The target is a PaaI family thioesterase from Pseudomonadota.

Target sequence: MSLLSKDAQIFLATGFKSAPVAKTMGLILTYDDEGNAQIAWKREPGYDHGMGDTHGGIFCTMLDSAGWFTVAAQCKKMVVTSDLHVRMLQPAKQQDLVATARMVRSGGKLAVASMELHSADGQLVATGTASFAILGDLPI

Starting nanobody, numbered sequentially rather than by an antibody scheme: QLQLVESGGGLVQAGGSMRLSCAASGSADLPFAGWHRQAPGKQRELVAAISDDDSSYDDSVKGRFTISRDNTKNTVYLQMNSLKVEDTAVYYCARIRGFWSFPAYWGQGTQVTVSS

Backbone model:
């Protein structure tokens, strides 16, 4: 296991626990042994669209967070999402969800990640790619 | 102007305990705090962080160090127990108005020396 981003992971995980979106939605950030973010979400019916399943916006929020926190930790940089492309492949079927990500490329100004969203039964619910503009160093 | 005042460092025997303090002057709300350390010839590393209700620790100090906060005194503490010689370093406090806010405010550092 690489520890290259360990202090960034500590900083970011602590900050995410207090982030308003994480508190409001109940998002849980963890890091795997590869330094990739995992964003877990327990289904809440209050986030359903009118037909009674989880709103696609929740997919986007989870995918963006997984990509963002993977890039920020591995690069040790403050970033902002510049674009997010999501393909919604099937409904969540009222299940808990997990988003994962991996780094595709990092440069001096821009990083790219790919992301997947899985439901509790293991089905691939959505995929995403995102670009992140690099703003500066993390304050660590 | 905002200033961080670190205190509590010094010399201690291995196995001993020490408490570091980081007081912020002024009225600014600084909910995120971290304690970093830098041993001679090493890079600075984050050892403990606290935000609102939660804290996180580097594995090397987990179970021995505790970060805590007293909002009435705008002060953050690092309680260090079961100290080891490898804990010898300059310890720095960092504080931030919000998780993503700039700039971070840093103390001048306080030396902790653990003797065998």
């Amino acid at each position: 296991m690489s520890l290259l981003s360990k202090d960034a992971q500590i900083f970011l995980a602590t900050g995410f626990k207090s982030a308003p979106v994480a508190k409001t939605m109940g998002l849980i950030l963890t890091y795997d042994d590869e330094g990739n973010a995992q964003i877990a979400w327990k289904r809440e019916p209050g986030y359903d669209h009118g037909m009674g399943d989880t709103h696609g916006g929740i997919f986007c929020t989870m995918l963006d967070s997984a990509g963002w926190f993977t890039v920020a930790a591995q690069c040790k940089k403050m970033v902002v999402t510049s674009d997010l492309h999501v393909r919604m492949l099937q409904p969540a079927k009222q299940q808990d969800l997990v988003a994962t990500a991996r780094m595709v490329r990092s440069g001096g100004k821009l990083a790219v990640a790919s992301m997947e969203l899985h439901s509790a039964d293991g089905q691939l619910v959505a995929t995403g790619t995102a670009s992140f503009a690099i703003l500066g160093d993390l304050p660590i | 102007q905002l200033q961080l005042v670190e205190s509590g460092g010094g010399l201690v025997q291995a196995g001993g305990s020490m408490r570091l303090s980081c007081a912020a002057s002024g009225s600014a709300d600084l909910p995120f705090a971290g304690w970093h350390r830098q041993a001679p010839g090493k890079q600075r590393e984050l050892v403990a962080a606290i935000s609102d209700d939660d804290s996180s620790y580097d594995d090397s100090v987990k179970g021995r160090f505790t970060i805590s906060r007293d909002n009435t005194k705008n002060t953050v503490y690092l309680q260090m127990n079961s100290l080891k010689v490898e804990d010898t370093a300059v310890y720095y406090c960092a504080r931030i108005r919000g998780f993503w806010s700039f700039p971070a405010y840093w103390g001048q550092g306080t030396q902790v020396t653990v003797s065998s």

All structures and changes in binding described here are predicted, not measured.

The first mutant replaces S with I at position 56 in the nanobody's CDR2 and I with A at position 96 in CDR3. Against the starting design, our baseline, it is predicted to bind worse. One site trades a hydroxyl for a hydrophobic branch and the other loses bulk, but neither design docks reliably, so contacts cannot explain the drop.

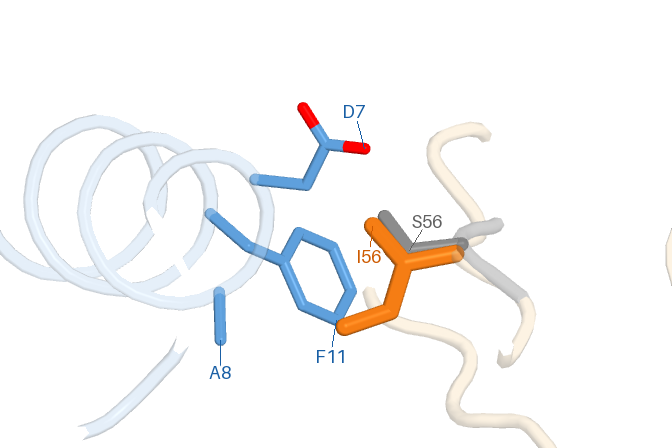
S to I at position 56 near target D7, A8 and F11, with the old binder laid onto the new pose, the old side chain gray, the new one orange and target residues blue. Here and below, any dashes link polar atoms that lie close in one sampled model; the description keeps to bonds found in a majority of the models.

The predicted effect of A to I at position 28 in CDR1, together with W to F at position 100 in CDR3, is about neutral. The first adds hydrophobic bulk and the second shrinks an aromatic side chain. The nanobody's placement remains uncertain, and the baseline stays.

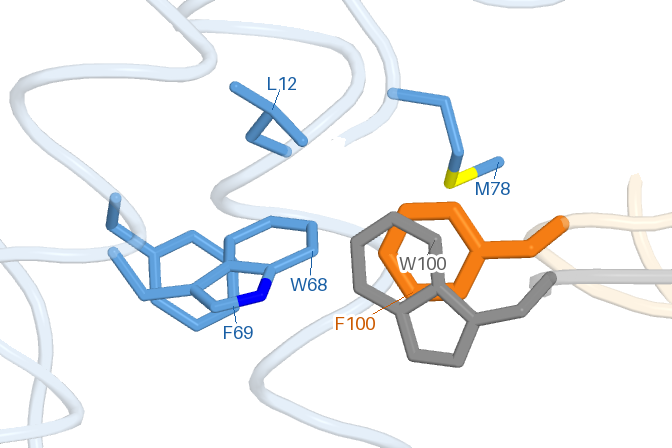
W to F at position 100, with target L12, W68, F69 and M78.

D to R at position 54 in CDR2 gives a worse predicted binder. A short acid becomes a long, positively charged side chain, but without a trustworthy pose I cannot tie the loss to any target residue.

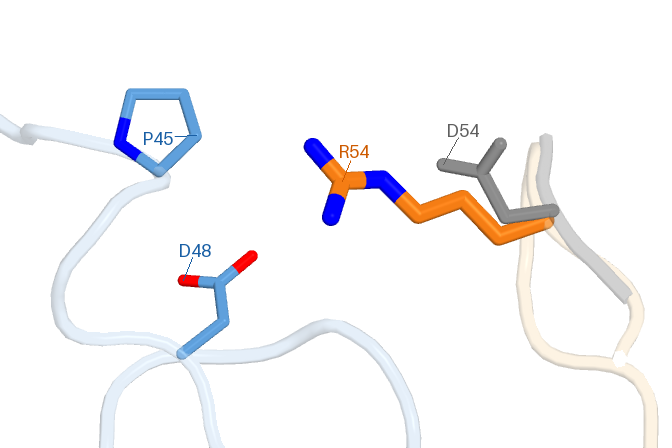
D to R at position 54 near target P45 and D48, with the old binder laid onto the new pose.

With I to H at position 50, also in CDR2, predicted binding falls below the baseline. A polar ring may sit poorly where an aliphatic side chain was, although there is no dependable interface to check this against. We keep the starting sequence.

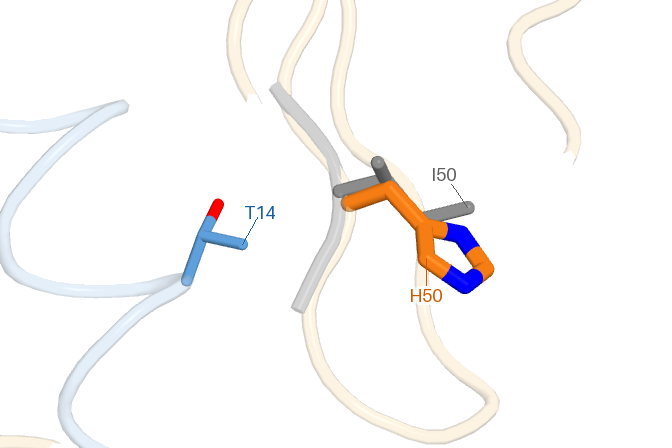
I to H at position 50, with target T14.

The computed effect of Y to I at position 57 in CDR2, paired with I to K at position 96, is an improvement. The nanobody now takes up a definite pose. Its I57 only grazes target I10, while its K96 hydrogen bonds to the backbone of target P139. Lysine has the reach and the donor group for a loop carbonyl, which makes it a tempting explanation, but the replacements arrive together and neither can take sole credit. Both enter the baseline.

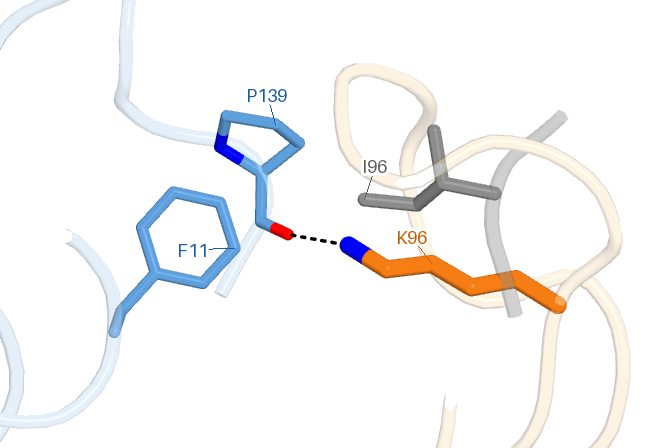
I to K at position 96, with target F11 and P139.

A to I at position 104 in CDR3 makes a far better predicted binder. The alanine has no lasting contact with the target, whereas isoleucine rests against target P139 and I140, a nonpolar surface suited to its branched side chain. Nanobody P103 gives up its contact with target I140, but CDR2 gains: the S51 backbone and D54 hydrogen bond to target S18, and D54 forms a salt bridge with target K23. I infer that filling this gap helps seat the whole nanobody. This mutant becomes the baseline.

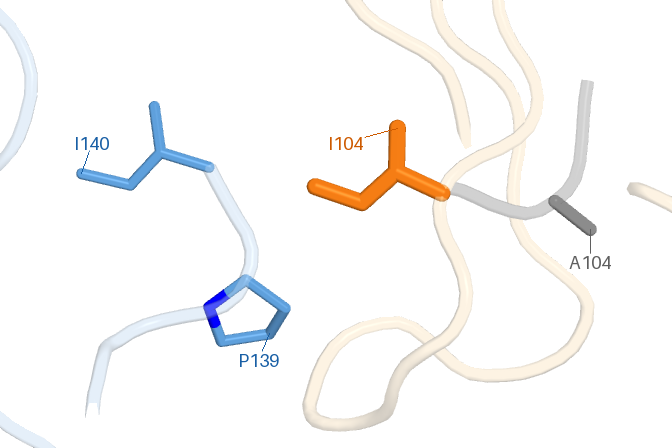
A to I at position 104, with target P139 and I140.

Combining D to Y at position 54 with S to R at position 56 leaves predicted binding far below the baseline. Nanobody D54 lies against target K17 while bonding to S18 and K23. Nanobody S56 touches target I10 and T14, hydrogen bonding to K17 and to both the backbone and side chain of T14. The mutant has no reliable pose. Removing an acid and adding a bulky cation near two lysines plausibly spoils both charge and fit, though the two effects cannot be separated.

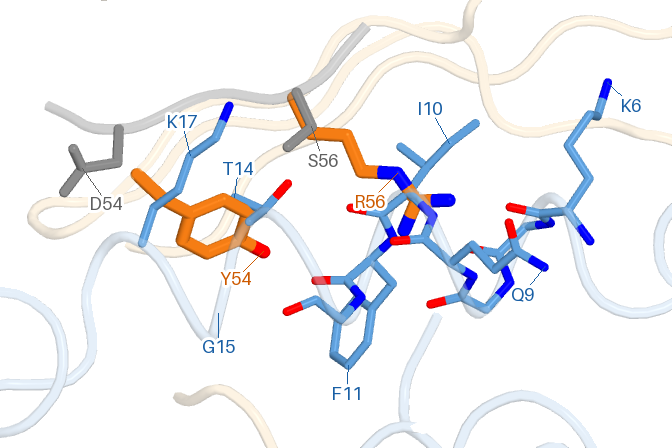
D to Y at position 54 and S to R at position 56, laid onto the baseline pose, with target residues including I10, T14 and K17.

The expected effect of F to Y at position 102 in CDR3 is a large reduction in binding. The baseline's phenylalanine lies across target D137, L138 and P139, and with tyrosine the nanobody no longer docks convincingly. Only a hydroxyl is added, so perhaps it lacks room or a hydrogen bonding partner.

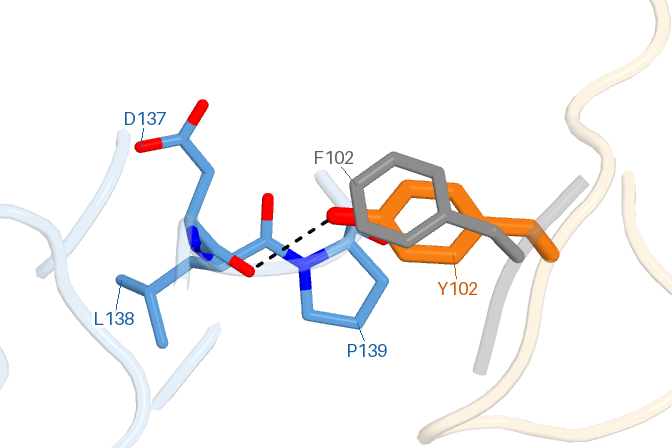
F to Y at position 102, with target D137, L138 and P139.

F to M at position 99 plus W to F at position 100, both in CDR3, yields a far worse predicted binder. Nanobody F99 covers target F11, T14 and G15 along a helix, and methionine drops T14. Nanobody W100 spans target F11, L12, G15, W68 and M78, and the smaller phenylalanine loses G15 and W68 while picking up L138. The hydrogen bonds from the nanobody's S51 backbone and D54 to target S18 also go, as does the contact of framework L46 with target I140. The original aromatic pair seems to fill this surface better.

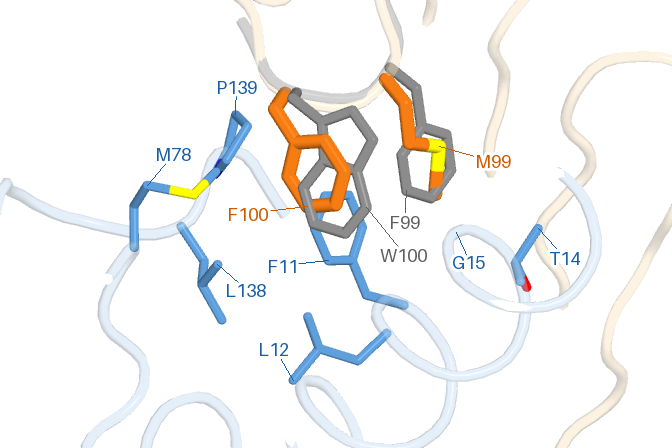
F to M at position 99 and W to F at position 100, with target residues including F11, L12, T14, G15 and M78.

With I to V at position 104, modelled binding is far worse than the baseline. Valine is just one carbon smaller, yet it holds neither target P139 nor I140. Nanobody D53 gains a salt bridge to target K23, but the nanobody's S51 backbone and D54 release target S18, and its S56 leaves target I10. Since alanine also falls short here, reach appears to matter as well as hydrophobicity.

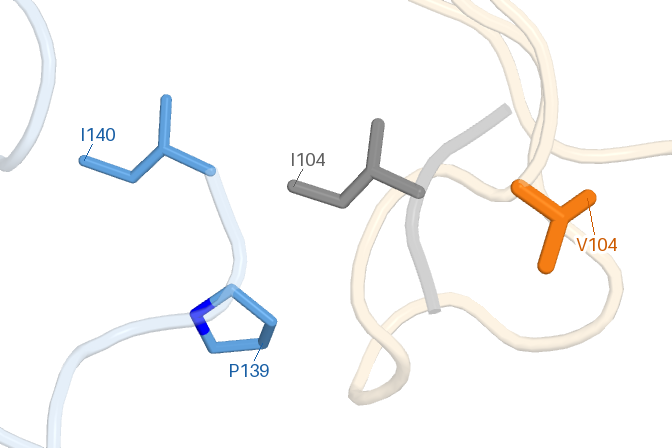
I to V at position 104, with target P139 and I140.

Judged against the baseline, the predicted effect of F to M at position 99 alone is a large loss of binding. Where the ring lay over target F11, T14 and G15, there is now no dependable pose to inspect. Glycine leaves a flat patch on a helix, which a rigid ring probably covers better than a flexible chain. This replacement could account for the earlier double mutant's decline, so the cost of phenylalanine at position 100 remains unknown.

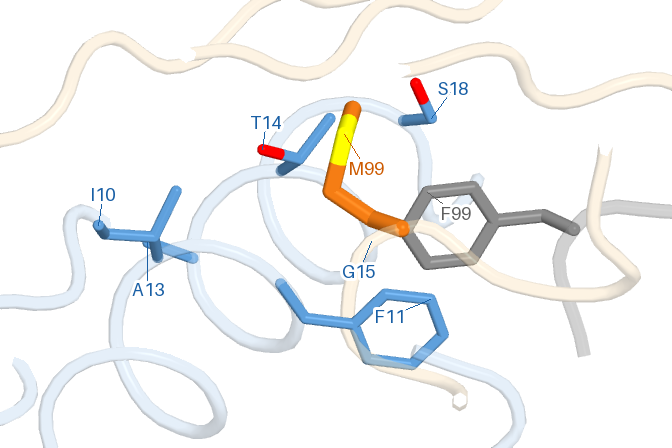
F to M at position 99, laid onto the baseline pose, with target residues including F11, T14 and G15.

F to R at position 102 produces a far worse binder in the prediction. Arginine keeps contact with target P139 and hydrogen bonds to the L138 backbone, but loses the ring's packing against D137 and L138. Nanobody framework H36 comes off target I140, and the nanobody's S51 backbone and D54 lose target S18. The new polar bond apparently cannot make up for the phenyl ring's fit.

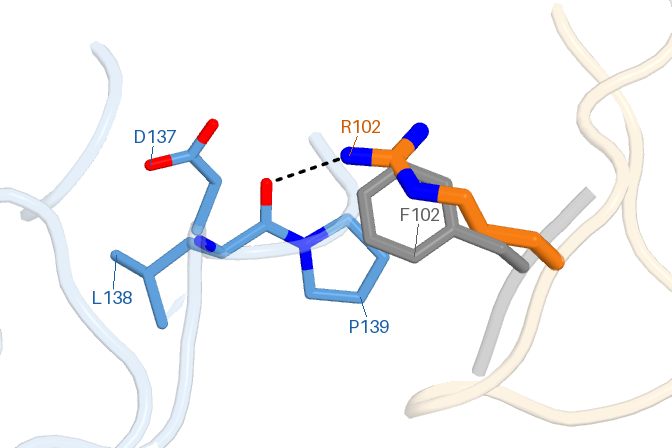
F to R at position 102, with target D137, L138 and P139.

A mutant carrying W to M at position 100 and F to W at position 102 is computed to bind worse than the baseline. Methionine retains target F11, W68 and M78 but exchanges L12 and G15 for L138 and P139, while the new tryptophan touches only P139. Nanobody F99 gains target L12. In CDR2, D53 takes over the bonds to target S18 and K23 from D54, and the S51 backbone bond disappears. This rearrangement may partly compensate, but the net loss cannot be assigned to either replacement.

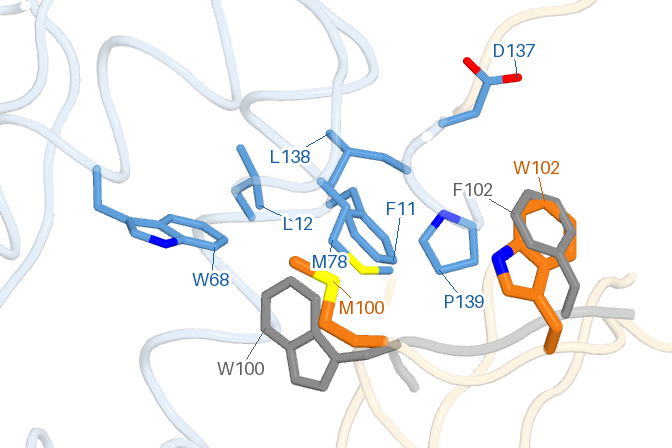
W to M at position 100 and F to W at position 102, with target residues including F11, W68, M78, L138 and P139.

The modelled effect of F to L at position 102 is a large reduction in binding. Leucine reaches target P139 but not D137 or L138. The nanobody also loses hydrogen bonds from its S51 backbone to target S18 and from its S56 to target K17. Taken with the other replacements here, this suggests that phenylalanine's particular shape counts, beyond being greasy or aromatic.

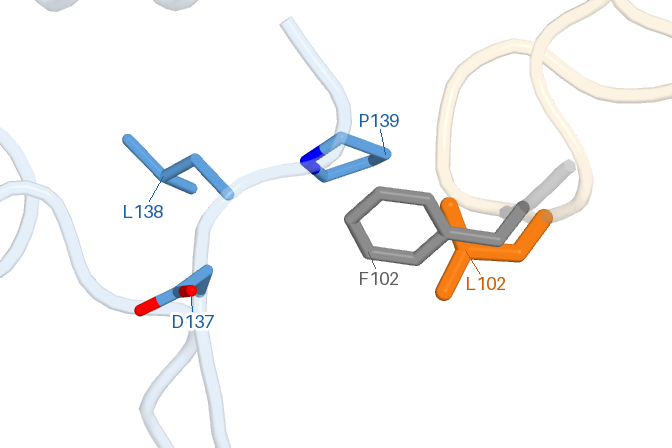
F to L at position 102, with target D137, L138 and P139.

S to L at position 51 in CDR2 gives a better predicted binder. Serine hydrogen bonds to target S18 through both backbone and side chain, whereas leucine keeps the backbone bond and substitutes packing for the other. Nanobody F32 now meets target F11, and nanobody K96 settles against target P139. In exchange, nanobody L46 leaves target I140, and nanobody S56 loses its contact with target I10 and its bond to K17. The added packing presumably outweighs these losses, and the replacement is kept.

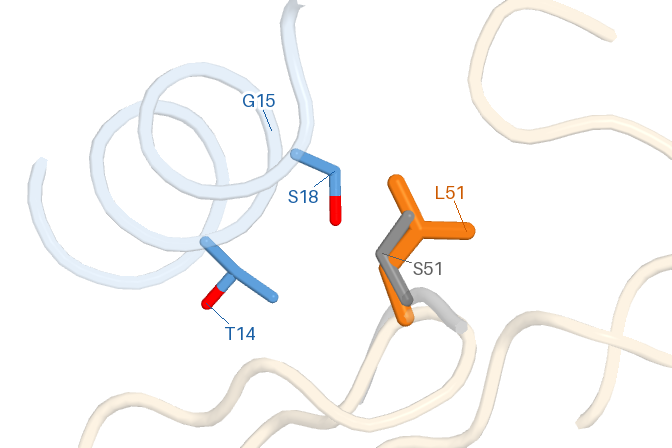
S to L at position 51, with target T14, G15 and S18.

The best design overall carries S to L at position 51, Y to I at position 57, I to K at position 96 and A to I at position 104. It has a confidently modelled interface and is predicted to bind far better than the start.

Final sequence: QLQLVESGGGLVQAGGSMRLSCAASGSADLPFAGWHRQAPGKQRELVAAILDDDSSIDDSVKGRFTISRDNTKNTVYLQMNSLKVEDTAVYYCARKRGFWSFPIYWGQGTQVTVSS

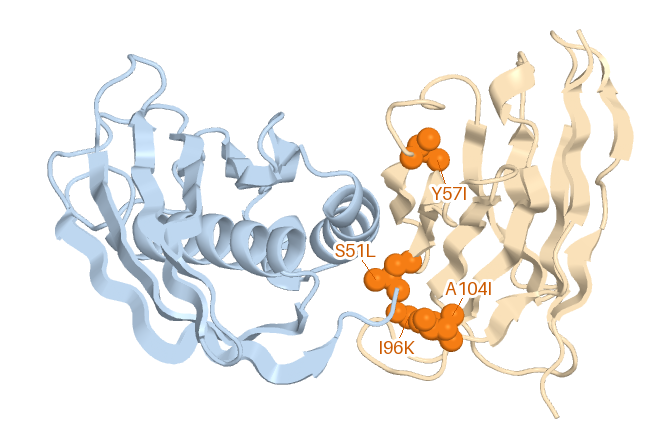
The whole final complex, with the target pale blue, the binder pale orange and side chains that differ from the start as orange spheres.

For this target, the predictions favor a closely fitted, largely hydrophobic CDR3. Aromatic F99 and W100 cover the target's helical surface around F11, with W100 extending to target W68 and M78. At the target's P139 and I140 loop, the preferred nanobody residues are phenylalanine at 102 and isoleucine at 104, alongside K96, whose backbone partner is P139 but whose separate contribution is untested. Nanobody F102 touches only target P139 in the final complex, so its wider contacts in the earlier baseline may not fully explain that preference.

In CDR2, the predictions favor leucine at 51 against target S18, an acid at 54 for target S18 and K23, and a small hydroxyl side chain at 56 for target T14. The nanobody framework adds contacts that no mutant probes directly: H36 on target I140, L46 on target D7, I10 and F11, and D59 paired with target K6. The changes to avoid are shortening position 104, putting methionine at 99, exchanging the phenylalanine at 102 even for a close relative, and placing tyrosine at 54 together with arginine at 56.